Antibody Fv design against a Novosphingobium carrier domain-containing protein

The target was a carrier domain-containing protein from Novosphingobium sp., possibly a single domain of it. The site was a helix mixing acidic and nonpolar side chains, together with neighbouring loops and helical segments.

Target sequence: MPMSVDDAMAMFRDLLSELGREETAGRLSADTTVKELDLDSLEILEFLMLVDDRAGVEIEAEESGFDTSVGVLAELISQRSS

Starting Fv: VH: EVQLVQSGAEVKKPGASVKVSCKASGYTFTLDFIYWVRQAPGQGLEWIGEISLSGSSTNFNEKFKSRATLTVDTSTSTAYLELSSLRSEDTAVYYCARLVQGGYWGQGTLVTVSS VL: DIQMTQSPSSLSASVGDRVTITCKASQNIYSSLAWFQQKPGKAPKGLIYSASYLWSGVPSRFSGSGSGTDFTLTISSLQPEDFATYYCQQYSSTPNTFGQGTKVEIK

Predicted complex (target, then binder):
């Protein structure tokens, strides 16, 4: 079932809460950059795996960076989710 | 194929600095880091810190923050760990790793600090 | 800093044995725990992240479980190449910290 952009944003908040990043989850907006999530490498690995597990979307190397906003990622996930 | 190749072993005197390189080759995922740990002879692992491959994000173990510098040269895909004011307890094998892309590790760099 | 305590510090086992290693965190780390394998003279190798997810290429005989403060690595049927030292590591807070290691030796 395709995920809306709002659904993807809600999923991101849930994932951040599961990492123990409650304050970040509460402040998350479409303009928040990946850098501003302040995740370390293993948290990023966990986050990407959980996105794949829940939305069926594998993010490609050229599609994201630390300056990429979560809103951009949410749109990408929404476009590719089935 | 992803590979991490580290610079060779170093022998240093107390008070000197050392700079260990870690060259990444192969496909690069932009959300990845170069992860740095060390291991003193016969001891366990100690986290030093990490730096994103873009150079835009750095996380340090506060223990090392005053003496350690992590950098990346994006044009050569090479990360560097520089550790200053060396002491004998800094004698260790220093490892770099890329954990987001399948857990690839460098071969290690032995740094020996002795007078 | 979050202290990670592994048990046991060493064990002897035979090929085919089921091996269980535990790791306890001094405070809640959610599921932000990784397991690494290291053989003498070699770099560590990632086995498990997020308490239970295998890194790519890791044999299915390795499994992990737990959340909060108590975590377990299990090798369902020990193979000759599994004799190594195993480390847990938390990444819930800075600094990331490792357990002291568990050496798995040939009986």
């Amino acid at each position: 079932m395709p995920m809306s952009v709002d659904d993807a944003m809600a999923m991101f908040r849930d994932l951040l809460s599961e990492l123990g990043r409650e304050e970040t989850a509460g402040r998350l907006s479409a303009d928040t950059t990946v850098k501003e999530l302040d995740l370390d490498s293993l948290e990023i690995l966990e986050f990407l795996m959980l996105v794949d597990d829940r939305a069926g979307v594998e993010i490609e190397a050229e599609e994201s960076g630390f300056d990429t906003s979560v809103g951009v990622l949410a749109e990408l996930i929404s476009q590719r989710s089935s | 194929e992803v590979q991490l190749v580290q610079s060779g072993a170093e022998v240093k005197k107390p008070g000197a600095s050392v700079k260990v390189s870690c060259k990444a080759s192969g496909y690069t995922f932009t959300l990845d880091f170069i992860y740095w740990v060390r291991q003193a002879p016969g001891q366990g692992l100690e986290w030093i810190g990490e730096i994103s491959l873009s150079g835009s994000s750095t996380n340090f173990n506060e223990k090392f923050k005053s003496r350690a510098t992590l950098t990346v040269d994006t044009s050569t895909s090479t990360a560097y760990l520089e550790l200053s004011s060396l002491r004998s307890e800094d004698t260790a094998v220093y490892y770099c790793a890329r954990l987001v892309q399948g857990g690839y590790w460098g071969q290690g760099t032995l740094v020996t600090v002795s007078s | 800093d979050i202290q990670m305590t592994q048990s046991p510090s060493s064990l002897s086992a035979s090929v085919g044995d089921r091996v269980t290693i535990t790791c306890k965190a001094s405070q809640n780390i959610y599921s932000s725990l990784a397991w690494f394998q290291q053989k003498p003279g070699k770099a560590p190798k990632g086995l498990i992240y997020s308490a239970s997810y295998l890194w790519s290429g890791v044999p299915s005989r390795f499994s992990g479980s737990g959340s909060g403060t108590d975590f377990t690595l299990t090798i369902s049927s020990l193979q000759p190449e599994d004799f190594a030292t195993y480390y847990c590591q938390q990444y819930s807070s800075t600094p990331n910290t490792f357990g002291q290691g568990t050496k798995v030796e040939i009986k």

All structures and binding effects came from computer modelling, and none was measured. Antibody residues carry the prefix H: (heavy chain) or L: (light chain), while unprefixed residues belong to the target. Numbering is sequential along each chain. Each candidate was built on the running best and compared with it.

Candidate 1. H:S52A was predicted to be tolerated, with no real change in binding. Serine and alanine both lay against Phe66 from this CDR-H2 position, suggesting that the hydroxyl added little. The starting design remained the running best.

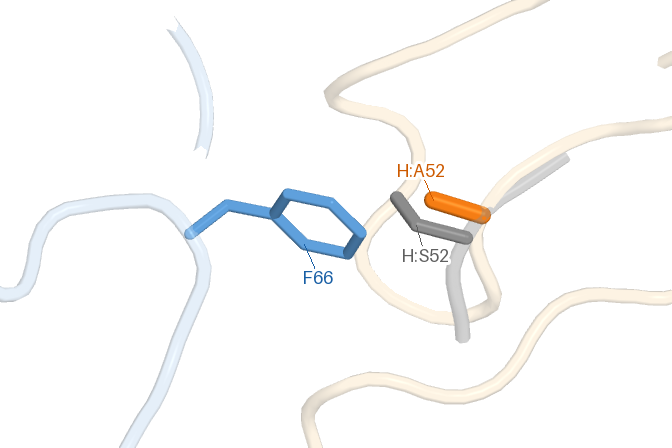
H:S52A beside target Phe66, with the old side chain in gray, the new one in orange and target residues in blue. Throughout, dashed lines are the polar contacts of just the one model drawn; the text counts only contacts that most of the models share.

Candidate 2. With H:V100L, predicted affinity rose. Valine at this CDR-H3 position had reached only Ser41, whereas leucine also contacted Ile44 and Leu45. The longer side chain probably covered more of the helix's nonpolar surface. This candidate became the running best.

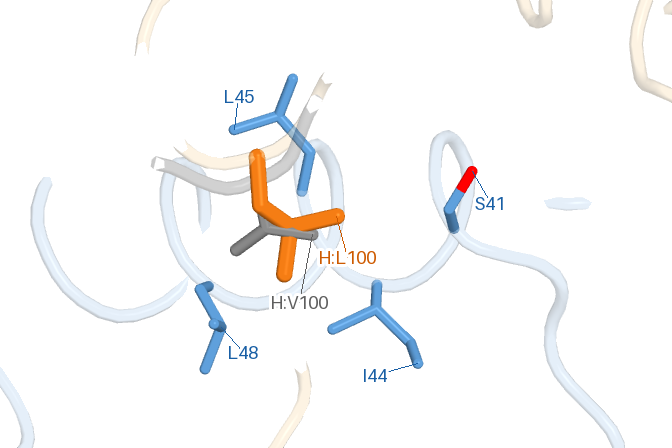
H:V100L with target Ser41, Ile44, Leu45 and Leu48.

Candidate 3. H:F29A/L:Y49S/L:Y91H left predicted affinity about level and was not kept. In CDR-H1, alanine gave up the contacts of H:Phe29 with Leu48 and Ala61. Framework L:Tyr49 had covered Leu45, Glu46 and Met49, but serine only grazed the two nonpolar residues. In CDR-L3, L:His91 still met Leu42 and Glu43 but lacked tyrosine's hydrogen bond to Glu46. Hydrogen bonds from H:Thr30 to the Ala61 backbone and from L:Ser50 to Glu46 also disappeared. The contacts did not explain why these losses cost so little.

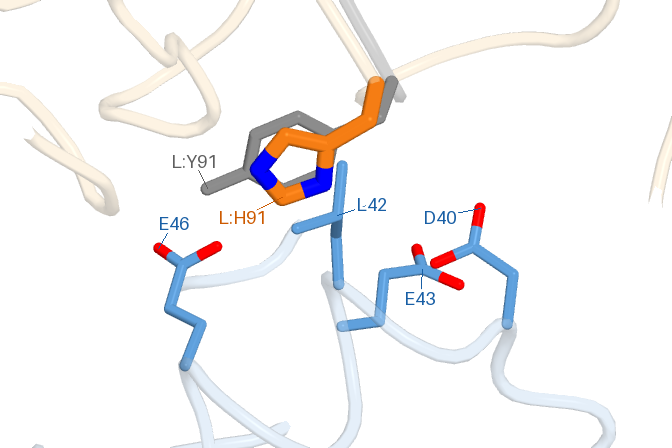
L:Y91H with target Asp40, Leu42, Glu43 and Glu46.

Candidate 4. H:T30M/H:E50D/L:Y49E was predicted to be severely damaging, and no reliable complex emerged. H:Thr30 had hydrogen-bonded to the backbone of Ala61 and Ser64, which a methionine side chain could not do. H:Glu50 in CDR-H2 had bonded to both the side chain and backbone of Ser41, and aspartate may have been too short. L:Glu49 would have brought negative charge toward Glu46 and the nonpolar Leu45 and Met49. Any of the three could have been responsible.

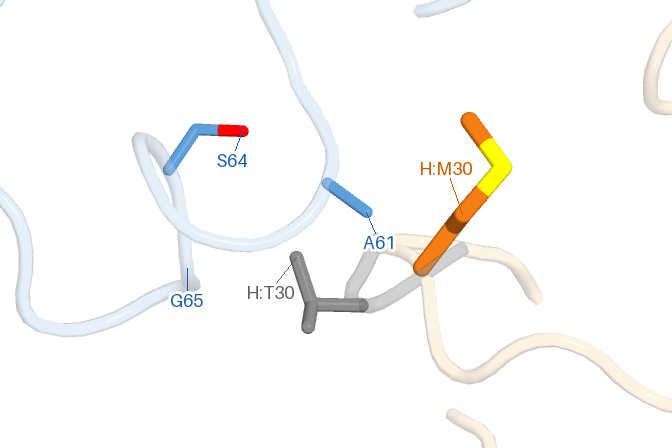
H:T30M laid onto the earlier design's pose, with target Ala61, Ser64 and Gly65.

Candidate 5. H:S56R/L:Y91H underperformed in silico. In CDR-H2, a backbone hydrogen bond from H:Ser56 to Lys35 gave way to a salt bridge between arginine and Asp67. L:His91 again lacked the bond to Glu46. The new charge pair did not produce a net gain, although neither replacement was tested alone.

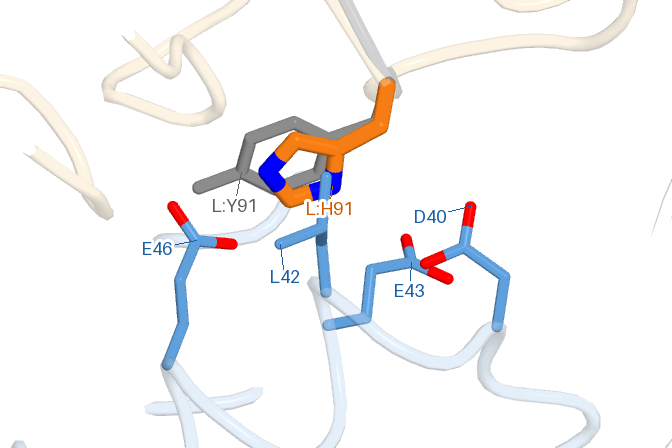
L:Y91H with target Asp40, Leu42, Glu43 and Glu46.

Candidate 6. Predicted affinity fell with H:F33W/H:S52E/L:S31R. Tryptophan in CDR-H1 kept the contacts of H:Phe33 with Ser41 and Phe66 but lost Ile44. H:Glu52 set a charge against the ring of Phe66, plausibly a poor match. In CDR-L1, arginine only brushed Glu46, as serine had. Elsewhere, L:Ser32 gained a hydrogen bond to Glu46 and L:Tyr53 gained one to Asp53, while H:Thr30 lost both of its bonds to the target backbone.

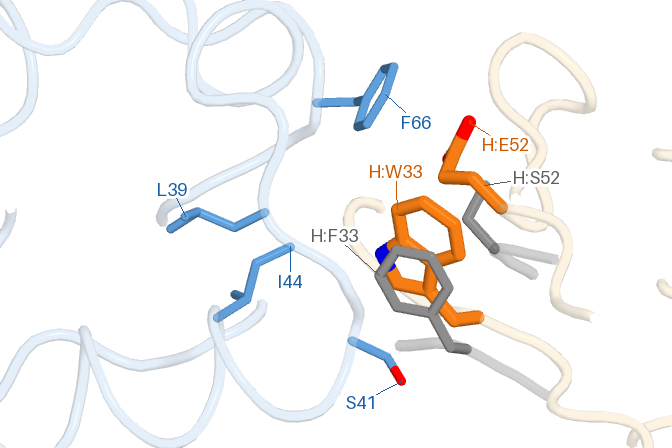
H:F33W/H:S52E with target Leu39, Ser41, Ile44 and Phe66.

Candidate 7. H:L31S/L:S31R outperformed the running best in silico and replaced it. H:Leu31 in CDR-H1 had touched Ile44, Ser64, Gly65 and Phe66, whereas serine touched only Phe66. L:Arg31 again made little contact with Glu46. The hydrogen bond gains and losses of candidate 6 recurred, so they probably followed from the shared arginine but could not explain the opposite outcomes. A smaller H:31 may have let the loop settle more comfortably, though its contribution was not isolated.

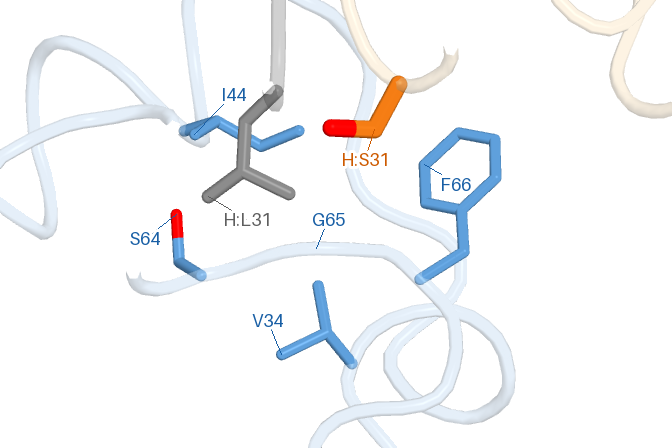
H:L31S with target Val34, Ile44, Ser64, Gly65 and Phe66.

Candidate 8. H:Y35L/H:E50M was predicted to diminish binding sharply, and the binder could not be placed with confidence. H:Tyr35 in CDR-H1 had only skimmed Ser41 and Leu42. Methionine at H:50 removed a negative charge near Asp40, but also the carboxylate that held Ser41. Those hydrogen bonds may have mattered more than the repulsion, although losing the tyrosine could also have hurt.

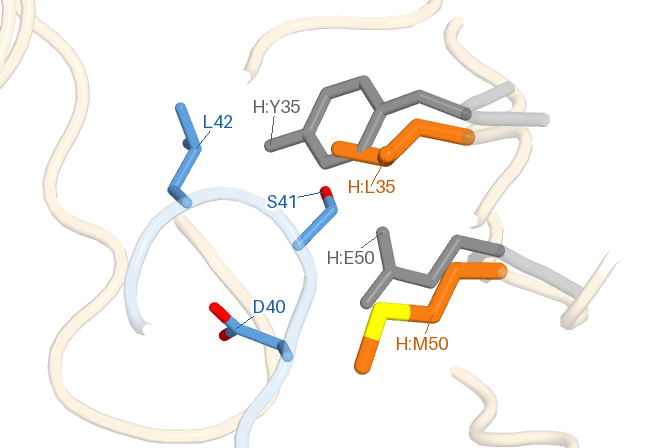
H:Y35L/H:E50M laid onto the earlier design's pose, with target Asp40, Ser41 and Leu42.

Candidate 9. With H:S31T/L:Y53D, predicted affinity fell steeply. Threonine added a Gly65 contact to the one with Phe66. In CDR-L2, L:Tyr53 had spanned Met49, Leu50 and Asp53, hydrogen-bonding to the last, but aspartate reached only Met49. L:Tyr49 also lost contact with Glu46. Exchanging a broad ring for a short acid on this acidic, partly nonpolar face was a likely cause, though threonine may have contributed.

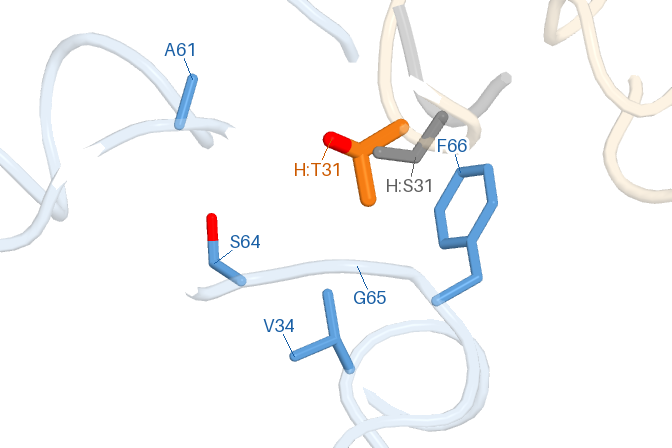
H:S31T with target Val34, Ala61, Ser64, Gly65 and Phe66.

Candidate 10. L:Y91R alone was predicted to be highly damaging and yielded no dependable binding arrangement. Tyrosine had rested against Leu42, Glu43 and Glu46 and hydrogen-bonded to Glu46. Although arginine complemented the nearby acids in charge, the position seemed to need a ring that could lie against Leu42. Histidine had kept that contact in candidates 3 and 5.

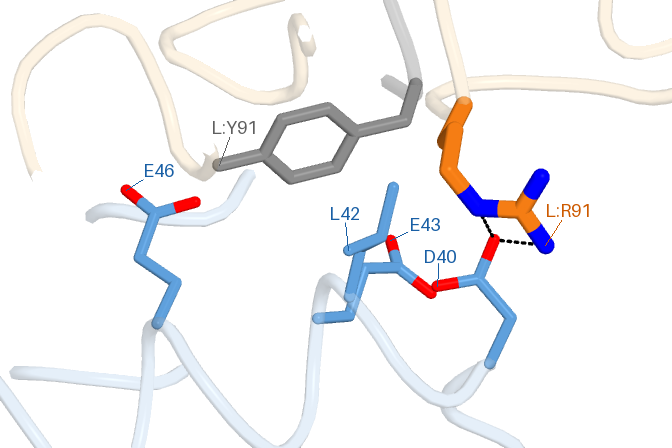
L:Y91R with target Asp40, Leu42, Glu43 and Glu46.

Candidate 11. H:Y27N/L:Y49F/L:Y53F was predicted to boost binding and became the running best. H:Tyr27 in CDR-H1 had by then been touching and hydrogen-bonding to Glu62, while asparagine made no lasting contact. L:Phe49 still covered Leu45, Glu46 and Met49, and L:Phe53 still covered Met49, Leu50 and Asp53, without the hydrogen bond. The rings thus seemed more useful than their hydroxyls, perhaps because phenylalanine is easier to bury beside methionine and leucine. No single replacement could be credited.

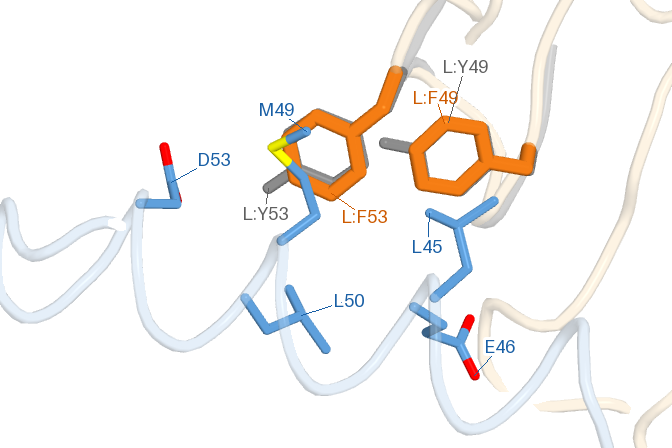
L:Y49F/L:Y53F with target Leu45, Glu46, Met49, Leu50 and Asp53.

Candidate 12. H:E50M/H:S54W/H:L100E underperformed badly in silico. H:Met50 touched Asp40 but lost both hydrogen bonds to Ser41. In CDR-H2, H:Ser54 had grazed Phe66, and tryptophan found no stable partner. H:Glu100 kept Ser41 but lost Ile44 and Leu45, consistent with a charge being ill suited to that patch. L:Arg31 also lost contact with Leu19, and L:Phe53 with Asp53. New hydrogen bonds from H:Tyr35 to Asp40, Ser41 and the Leu42 backbone did not compensate.

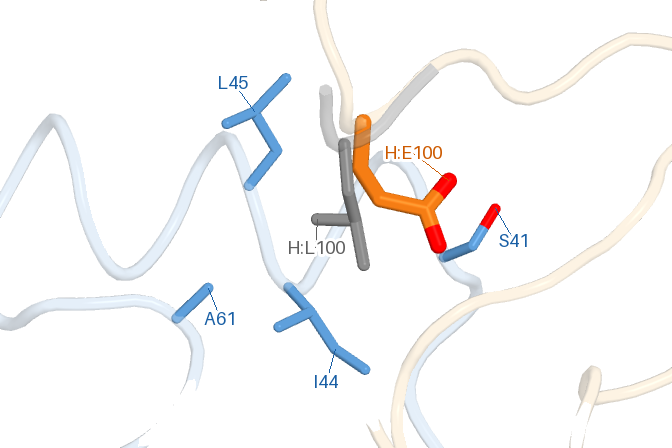
H:L100E with target Ser41, Ile44, Leu45 and Ala61.

Candidate 13. Predicted affinity dropped markedly with H:S52D/L:Y30R. H:Asp52 stayed against Phe66 and formed a salt bridge with Lys35. In CDR-L1, arginine kept the contacts of L:Tyr30 with Leu19 and Gly20 and added a hydrogen bond to the Leu19 backbone. H:Ser31 and H:Ser56 gained hydrogen bonds too, but H:Phe29 lost contact with Ala61 and Glu62, and H:Ser57 with Phe66. The cost of burying two charges and losing this packing may have outweighed the polar gains.

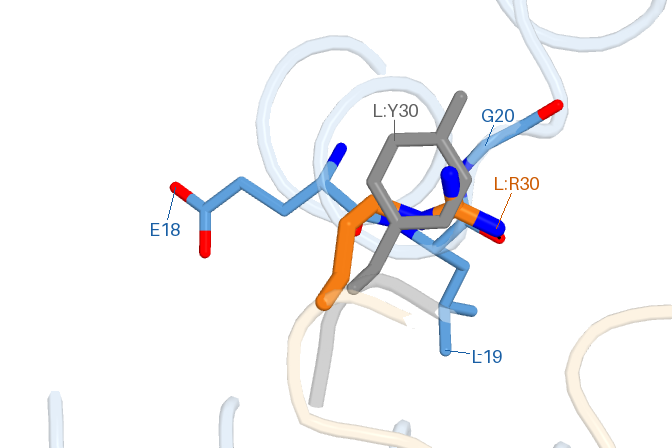
L:Y30R with target Glu18, Leu19 and Gly20.

Candidate 14. H:S31V was predicted to diminish binding. Serine had contacted Gly65 and Phe66, and valine added Ile44, so more contact did not help. Together with the leucine and threonine results, this suggested that the position suited a small, unbranched side chain.

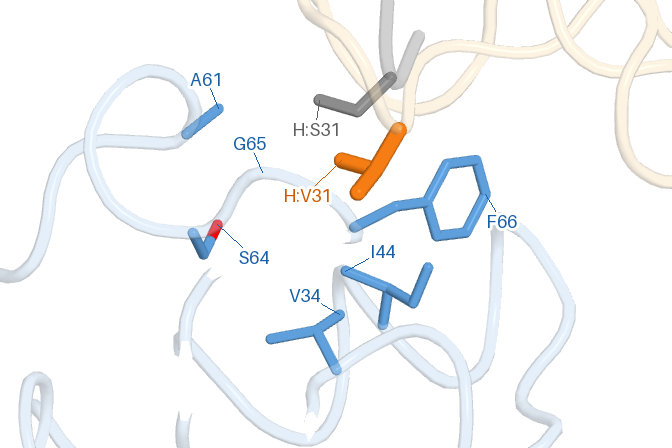
H:S31V with target Val34, Ile44, Ala61, Ser64, Gly65 and Phe66.

Candidate 15. L:N96D made no appreciable difference to predicted affinity and was not kept. Asparagine in CDR-L3 had scarcely reached Asp40, and aspartate placed a like charge near it. The contact was perhaps too slight for repulsion to matter.

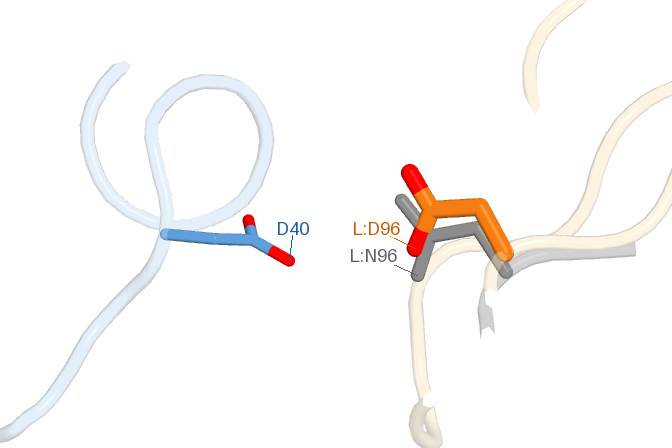
L:N96D beside target Asp40.

The overall best was candidate 11, which carried H:Y27N/H:L31S/H:V100L/L:S31R/L:Y49F/L:Y53F. It far outperformed the starting design in silico, and its interface was modelled with confidence.

Final Fv: VH: EVQLVQSGAEVKKPGASVKVSCKASGNTFTSDFIYWVRQAPGQGLEWIGEISLSGSSTNFNEKFKSRATLTVDTSTSTAYLELSSLRSEDTAVYYCARLLQGGYWGQGTLVTVSS VL: DIQMTQSPSSLSASVGDRVTITCKASQNIYRSLAWFQQKPGKAPKGLIFSASFLWSGVPSRFSGSGSGTDFTLTISSLQPEDFATYYCQQYSSTPNTFGQGTKVEIK

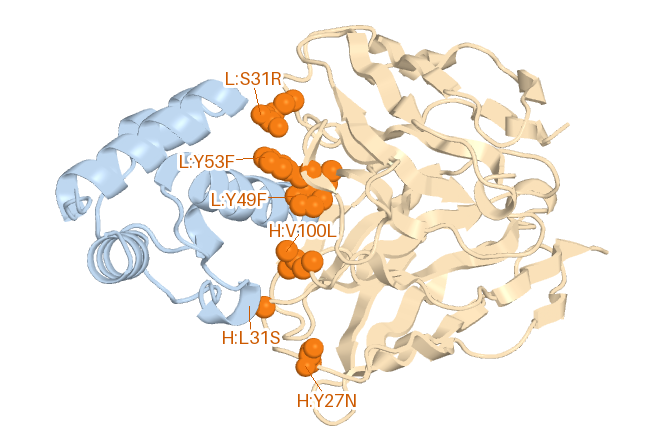
The whole final complex, with the target in pale blue, the binder in pale orange and side chains that differ from the start as orange spheres.

The predictions favored nonpolar coverage of the helix running from Ser41 to Asp53. The clearest support was for leucine at H:100, reaching Ile44 and Leu45, and for tyrosine over arginine at L:91, against Leu42 and Glu46. The best design also placed phenylalanines at L:49 and L:53 around Met49, with H:Leu99 and L:Trp55 on Leu42. Its polar anchors included H:Glu50 on Ser41, and L:Ser32, L:Ser50 and L:Tyr91 on Glu46. Every candidate that replaced H:Glu50 fared far worse in silico, though always alongside other changes. Beside Phe66, the predictions favored small residues: serine at H:31 and serine or alanine at H:52.

They disfavored valine at H:31 and, in combined replacements, acids at H:52, H:100, L:49 and L:53. Despite the target's acidity, an added positive charge or salt bridge was no reliable route to higher predicted affinity.